The target is the phosphotyrosine protein phosphatase I domain-containing protein from Vibrio.

Target sequence: MTKILFLCSGNYYRSRFCELYFNHLATHHSLPHRASSAALLRDLDNTGNEGAIAKEVFNKLKSLNAQLIDAHRMPRIAHNEDLINADLVYAASESEHRPMVAQHFPNMVNKVQFFQVEDVPIMTPNEAFALLTAEVDQLIHSLRSV

Starting minibinder sequence: MIEELEKILEVLDKEMRELAKIQLKVLKKIHEKGAMDELANELYGVAHEGRQVWYPIDDTLNKIARIKRGEIPN

Folding the sequences together gives this model.
Amino acid sequence: MTKILFLCSGNYYRSRFCELYFNHLATHHSLPHRASSAALLRDLDNTGNEGAIAKEVFNKLKSLNAQLIDAHRMPRIAHNEDLINADLVYAASESEHRPMVAQHFPNMVNKVQFFQVEDVPIMTPNEAFALLTAEVDQLIHSLRSV
Amino acid sequence: MIEELEKILEVLDKEMRELAKIQLKVLKKIHEKGAMDELANELYGVAHEGRQVWYPIDDTLNKIARIKRGEIPN
Repeated sequence: MTKILFLCSGNYYRSRFCELYFNHLATHHSLPHRASSAALLRDLDNTGNEGAIAKEVFNKLKSLNAQLIDAHRMPRIAHNEDLINADLVYAASESEHRPMVAQHFPNMVNKVQFFQVEDVPIMTPNEAFALLTAEVDQLIHSLRSV
Repeated sequence: MIEELEKILEVLDKEMRELAKIQLKVLKKIHEKGAMDELANELYGVAHEGRQVWYPIDDTLNKIARIKRGEIPN
């Protein structure tokens, strides 16, 4: 079993989509691999985010006919143990998240791989989801046993 | 008329995207200094408020595009 950790700033939109979509695909393909996700922000009380996931994430997963496994879990802050225990770690935006990882997890920066998926409004949700689905699809394909 | 509205909203959308890029540069510098979590949290809150202004602009632009394609009525 490979343990995947997805990171973004608030654990509400990009990393939650990656987690839920990955776990849907892993279950669909009967793979033992599982993803979790967490926030790089150190305080989630003042983000203005309401509920467990962004409406856009919910709508996109529905359009993909995805099973919404654990979609009601609230955003959570990443801790050292999350990064240590993961086999693979991905953050959604190199430009946004590399500085945050370097500040909060300086001894683990080299463990984190970075996508190039920016938050709204720099990228629209449609643009971001196109890139995130491609990244997660590629990760699933690389993990499938022949 | 609908084309003029579309042009105005596209300018607003462009300016908001540029403001978001500037804000990201500021946040990067804050994180590189290794301090000021409170300032970073405040700027993330400002980003949230900006998204509340941006979403109606994006929704309206999408409706205009659908009207122009004949998918919904004026």

Every structure and binding outcome here comes from computational prediction, and none has been measured.

## Round 1: R17K+G50A

The way I see it, R17K+G50A is a predicted gain for binding over the starting design. In the binder's helix 1, R17 lies against target P121, hydrogen bonds to the backbone of target I122 and forms a salt bridge with target E127. The shorter K17 gives up the salt bridge, moves its hydrogen bond to the backbone of target P121, and touches both P121 and I122.

Binder position 50, in helix 2, makes no consistent contact as either glycine or alanine. Alanine favors a helix more than glycine does, so it may steady the fold, but the two mutations arrive together and neither can take the credit alone. Both are carried forward as the running best.

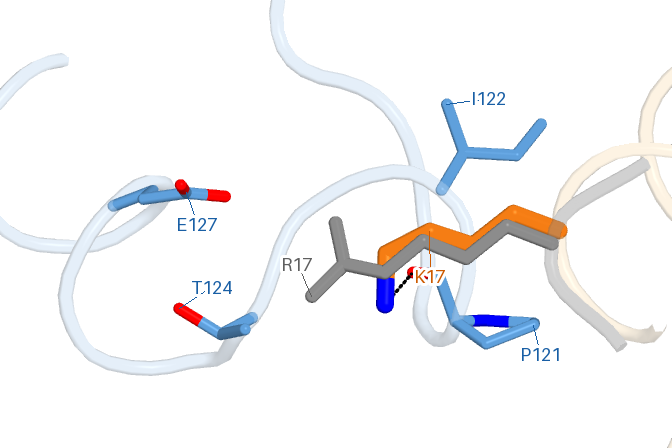
Close-up of R17K, with the old side chain in gray, the new one in orange, and target P121, I122, T124 and E127 in blue. Only one of the repeated predictions is pictured each time, with dashes for its possible hydrogen bonds; the text goes by what most predictions agree on, which may be fewer bonds.

## Round 2: P56K

Our model suggests that P56K greatly enhances recognition of the target. Neither proline nor lysine at this helix 2 position keeps up any contact with the target, yet the binder settles into a different pose. Binder M16 now meets target V120 and P121, and binder L19 also reaches P121. In exchange, binder K17 loses its hydrogen bond and packing with target P121, and binder A20 leaves target I122.

Proline cannot donate a backbone hydrogen bond and tends to distort a helix. I infer that replacing it lets helix 2 become more regular, which could change how both helices sit on the target's nonpolar loop residues. P56K joins the running best.

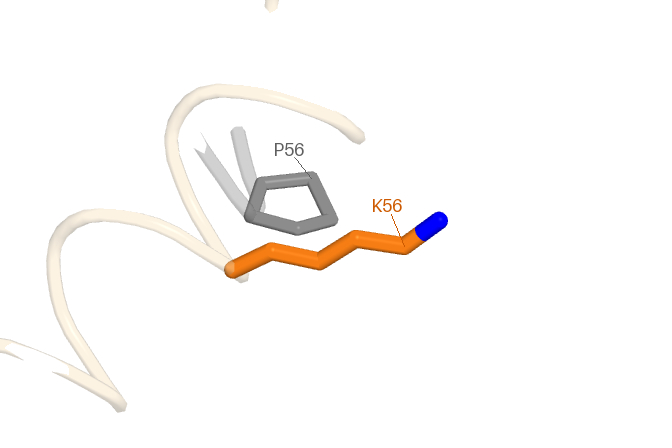
Close-up of P56K, with no target residue near enough to be drawn.

## Round 3: L19I+A40P

For the L19I+A40P variant, predicted affinity for the target falls sharply relative to the running best. Before the change, binder L19 in helix 1 rests on target P121, and binder A40 in helix 2 only grazes target L41 and M100. The variant cannot be placed reliably on the target, so there are no new contacts to read.

A proline could disrupt helix 2, and the branched isoleucine could fit target P121 less well than leucine does. This round cannot separate those possibilities. Both mutations are dropped.

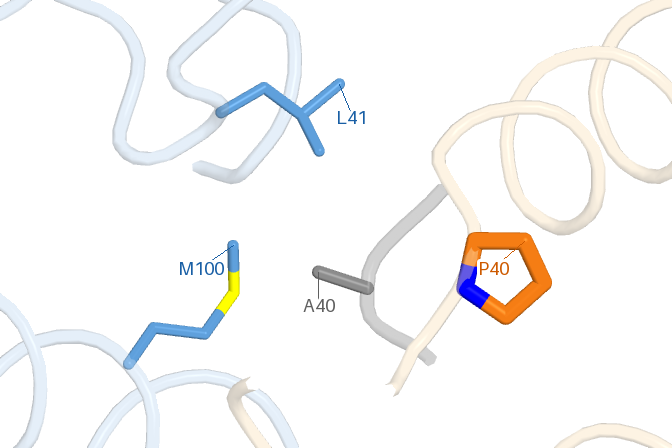
Close-up of A40P with target L41 and M100, the variant laid onto the earlier design's pose.

## Round 4: V11K

annotation // V11K // probably a neutral change in predicted binding.

Binder position 11, in helix 1, has no lasting contact with the target as valine or as lysine. Exchanging a small nonpolar side chain for a long charged one presumably matters little because neither takes part in the interface. The running best keeps V11.

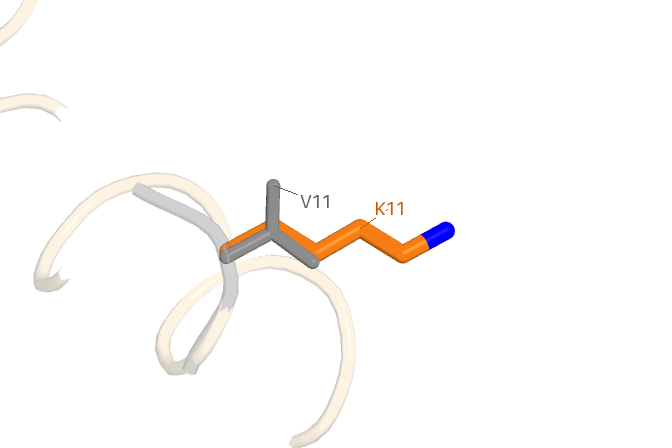
Close-up of V11K, where no target residue lies close enough to appear.

## Round 5: A47M

With A47M in place, modelled binding to the target is weaker than for the running best. Binder A47, in helix 2, sits against target D119, whereas M47 finds no regular partner and the binder moves. Binder M16 loses target V120 and P121, and binder L19 loses P121. Binder K17 returns to target P121, backbone hydrogen bond included, and binder A20 returns to target I122.

This reverses the exchange of contacts seen in round 2. A plausible reading is that methionine is too long for the space beside target D119 and displaces the binder. A47 stays.

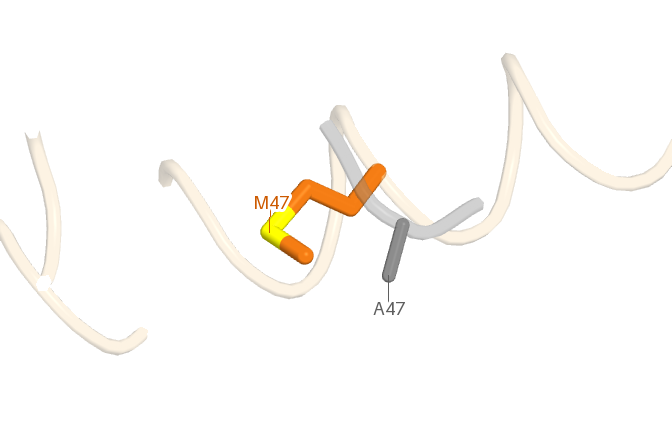
Close-up of A47M, the old binder laid onto the new pose, with no target residue near enough to be drawn.

## Round 6: A40L

The way I see it, A40L is a non-event for predicted binding. Binder A40 only brushes target L41 and M100, while the larger leucine makes full contact with both, a natural match of nonpolar side chains. Binder A35 also gains target Q103.

Elsewhere, binder M16 parts from target V120, binder D37 from target R42, and binder A47 from target D119. The local gain may be offset by these losses. The mutation is not kept.

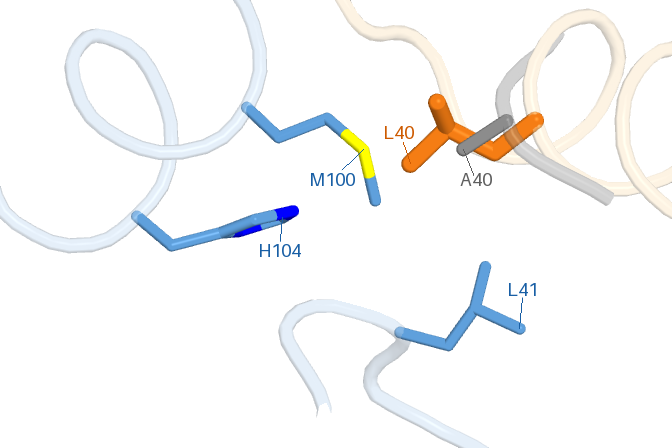
Close-up of A40L with target L41, M100 and H104.

## Round 7: A40I

Our model suggests that A40I leaves recognition of the target about the same. Isoleucine turns the alanine's glancing contact into packing against target M100, though not against target L41. Binder A35 again picks up target Q103, while binder D37 and A47 lose target R42 and D119, respectively. The hydrogen bond from binder H48 to target N49 also goes.

As with leucine, extra bulk here seems to redistribute contacts without a net benefit. The running best keeps A40.

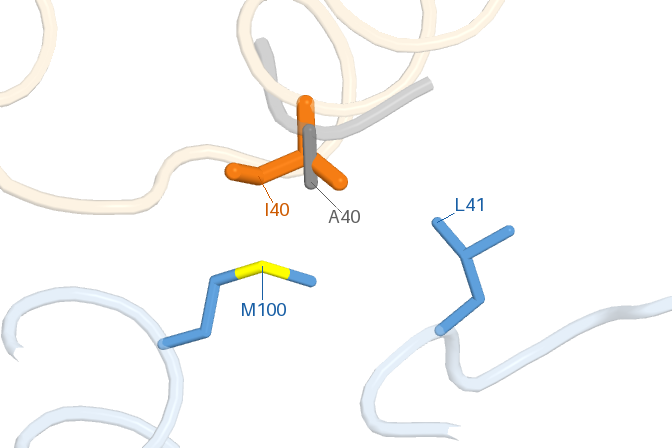
Close-up of A40I with target L41 and M100.

## Round 8: Y44H

For the Y44H variant, computed affinity stays about level with the running best. Binder Y44, in helix 2, spreads across target S9, G10, L41 and T47 and hydrogen bonds to target N49. The smaller histidine retains target L41 and T47 and bonds instead to the backbone of T47. Binder H48 also loses its hydrogen bond to target N49.

The tyrosine's wide reach apparently contributes less than its contacts would suggest. With no improvement, Y44 remains.

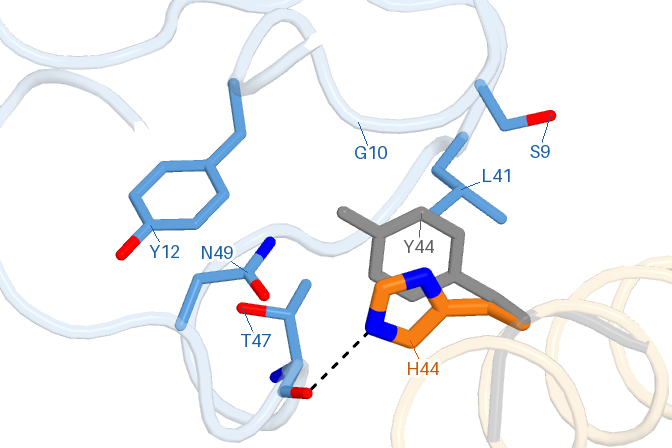
Close-up of Y44H with target S9, G10, Y12, L41, T47 and N49.

## Round 9: A47S

annotation // A47S // predicted to be roughly neutral for binding.

Serine preserves the alanine's contact with target D119 and adds hydrogen bonds to that residue and to the backbone of target V120. Binder H48 switches its hydrogen bond from target N49 to the backbone of target G48, and binder R51 gains one to N49.

Polar groups must shed water to pair at an interface, which may cancel the value of the new bonds. Taken with A47M, this suggests that small size matters more than polarity at binder position 47. A47S is not carried forward.

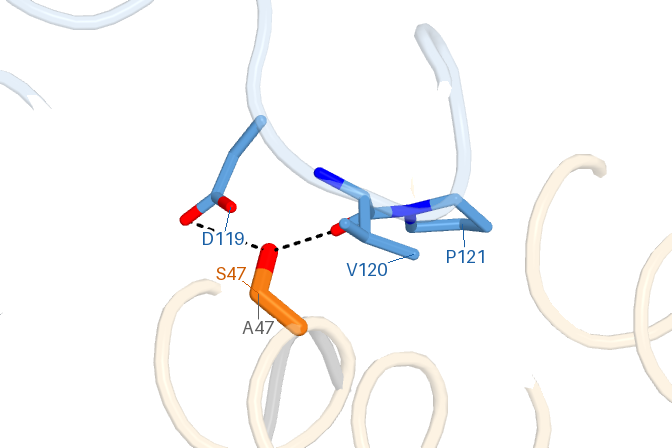
Close-up of A47S with target D119, V120 and P121.

## Round 10: A40L+N41R

With A40L+N41R in place, expected binding is about the same as for the running best. Binder L40 again fills out the contact with target L41 and M100. Its neighbor in helix 2, binder N41, only skims target L41, and arginine there holds no contact.

The gains and losses of round 6 recur, and in addition binder V46 reaches target P121 and binder W54 reaches target N126. Since A40L alone is also neutral, N41R appears to add little. Neither is kept.

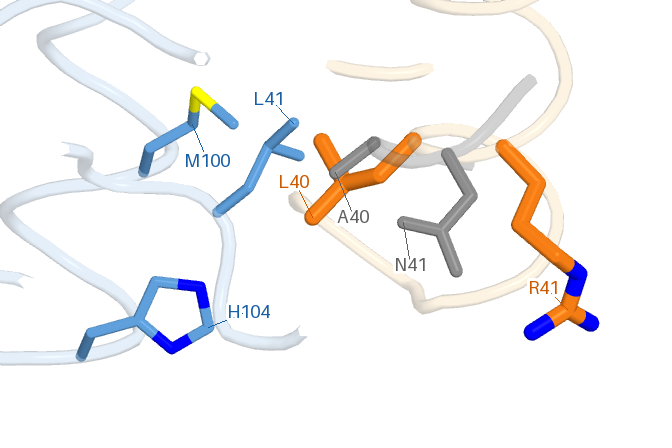
Close-up of A40L+N41R with target L41, M100 and H104.

## Round 11: A50W

The way I see it, A50W is a large loss for predicted binding. In the current pose, binder A50 nestles against target V120 and P121. Tryptophan touches the same residues, and binder Q23 gains a hydrogen bond to the backbone of target V120. However, binder M16 comes away from target V120 and P121, and binder L19 from P121.

The large ring probably takes up room that helix 1 needs to close on this loop, whereas alanine lets both helices share it. A50 stays.

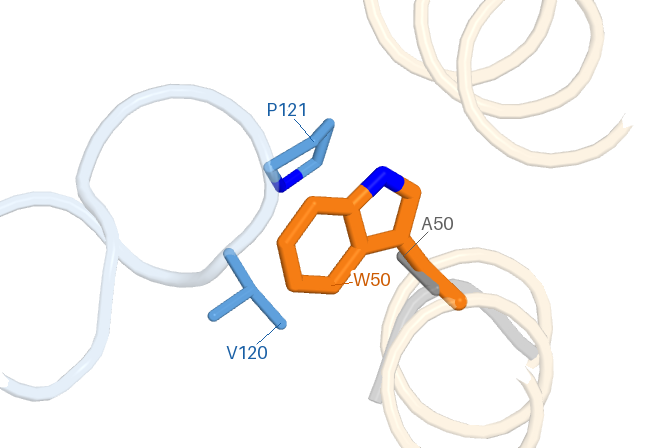
Close-up of A50W with target V120 and P121.

## Round 12: G34N

Our model suggests that G34N severely hinders recognition of the target. Binder position 34 lies in the loop between the helices and has only marginal contact with target Q103 either way, so the local contacts do not explain the result.

The binder as a whole repositions. Its K17 meets target P121 and its A20 and K21 meet target I122, while its M16 loses target V120 and P121 and its L19 loses P121. Glycine allows backbone angles that are costly for other residues, so it may be needed for the turn that aligns the helices. G34 is retained.

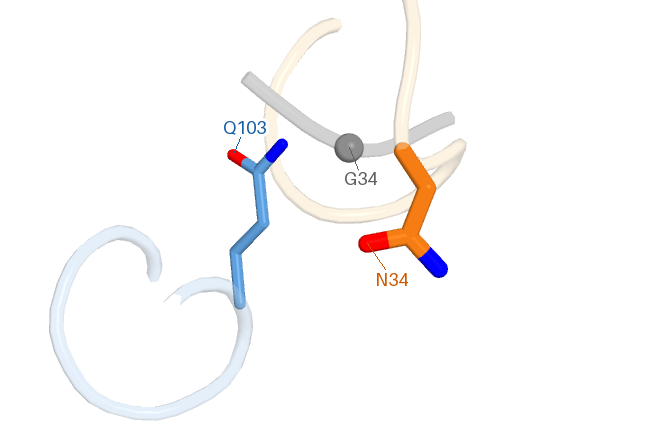
Close-up of G34N with target Q103, the old binder laid onto the new pose.

## Round 13: Q23Y

For the Q23Y variant, predicted affinity for the target rises relative to the running best. Binder Q23, in helix 1, lies against target P121 and I122. Tyrosine keeps both contacts and adds a hydrogen bond to target E96. Binder L27 moves from target E96 to S95, and binder R51 loses its salt bridge with target D119.

Tyrosine seems to suit this mixed surface, with a ring for the nonpolar proline and isoleucine and a hydroxyl for the nearby acid. That fit apparently outweighs the lost salt bridge. Q23Y joins the running best.

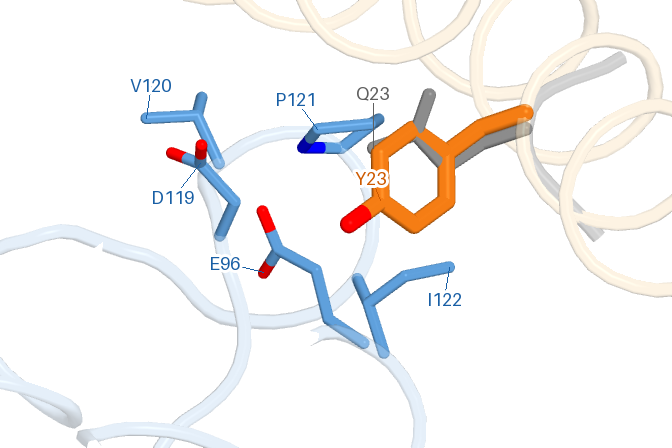
Close-up of Q23Y with target E96, D119, V120, P121 and I122.

## Round 14: L24I

annotation // L24I // probably neutral for modelled binding.

Leucine and isoleucine at this helix 1 position both lean on target I122. Farther away, binder H48 gains a hydrogen bond to the backbone of target T47, with no evident benefit. The site seems to accept either shape of a medium nonpolar side chain. The running best keeps L24.

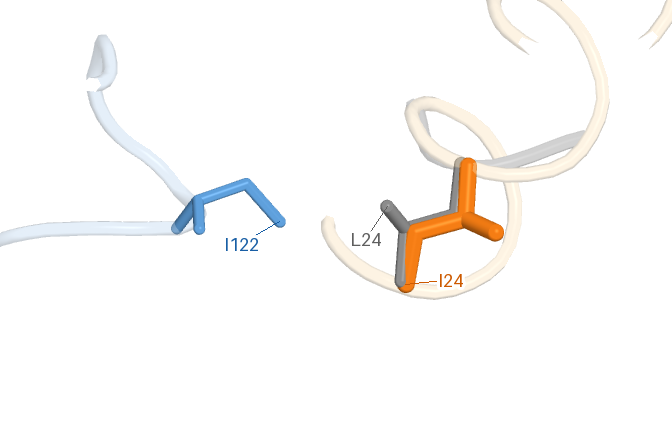
Close-up of L24I with target I122.

## Round 15: N41L+Y55W

With N41L+Y55W in place, predicted binding is far weaker than for the running best. Beforehand, binder N41 makes faint contact with target L41, while binder Y55, in helix 2, rests against target K55 and E56 and hydrogen bonds to E56. The variant yields no trustworthy placement on the target, so its contacts are unknown.

Tryptophan is bulkier than tyrosine and lacks its hydroxyl, which could spoil the pairing with target E56. Neither mutation is tested alone, however, and the leucine may also be responsible. Both are dropped.

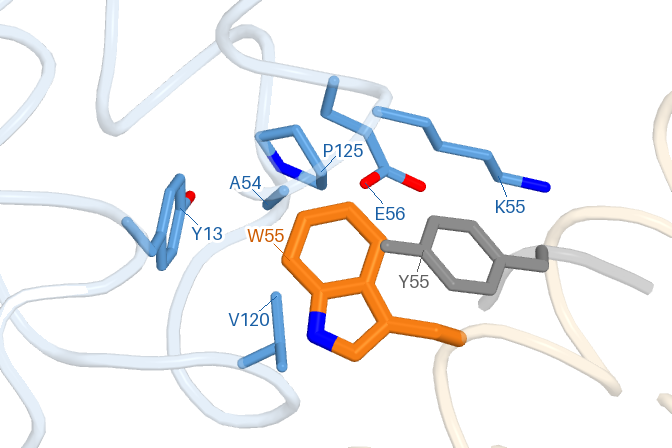
Close-up of Y55W with target Y13, A54, K55, E56, V120 and P125.

## Round 16: M36R+Y44A

The way I see it, M36R+Y44A makes little difference to predicted binding. Binder position 36, in the connecting loop, just grazes target Q103 as either residue. Cutting binder Y44 back to alanine leaves only its contact with target L41, giving up target S9, G10 and T47 and the hydrogen bond to N49. Binder A35 gains target Q103, and binder R51 recovers its salt bridge with target D119.

Together with Y44H, this suggests that the tyrosine is dispensable, although compensation from M36R or the regained contacts cannot be excluded. Neither mutation is kept.

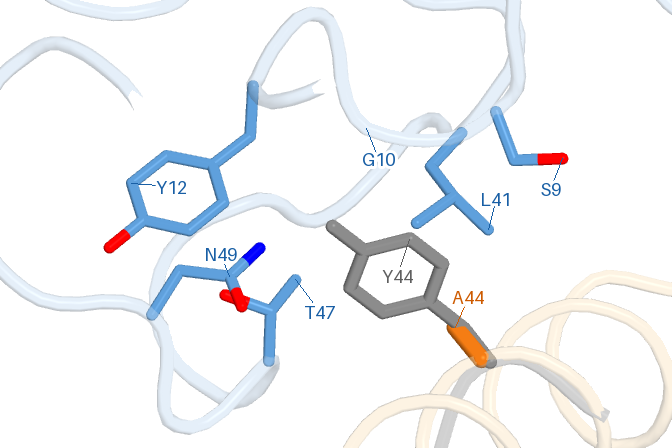
Close-up of Y44A with target S9, G10, Y12, L41, T47 and N49.

## Final design

The overall best design carries R17K+Q23Y+G50A+P56K. It is predicted to bind far better than the starting design, and its interface is modelled with confidence.

Final sequence: MIEELEKILEVLDKEMKELAKIYLKVLKKIHEKGAMDELANELYGVAHEARQVWYKIDDTLNKIARIKRGEIPN

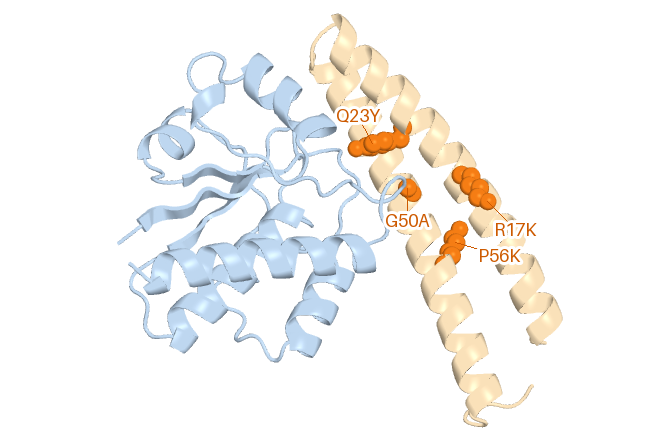
The whole final complex, with the target in pale blue, the binder in pale orange, and the side chains that differ from the start as orange spheres.

## What this target wants from a binder

The predictions favor two helices fitted closely around the target loop from D119 to I122. Binder M16, A20 and L24 supply nonpolar surface from helix 1, with isoleucine tolerated at 24. Tyrosine is preferred to glutamine at binder position 23, where it links that loop to target E96. Helix 2 should face the loop with small side chains: alanine or serine at 47 and alanine at 50.

Around this core, binder L27, I30, H31 and A35 follow the target helix from S95 to Q103. Binder R51, W54 and Y55 gather around target E56, offering a positive charge, aromatic surface and a hydroxyl, though none is tested alone. Near target L41 the predictions are more permissive: larger nonpolar side chains at binder position 40 bring no net gain, and smaller ones at 44 bring no clear loss.

The predictions argue against bulk at binder positions 47 and 50 and against asparagine in place of the loop glycine at 34. Each of these pulls binder M16 and L19 off target P121. They also disfavor L19I+A40P and N41L+Y55W as pairs. Finally, they favor keeping proline out of helix 2, even at a position that makes no regular contact with the target.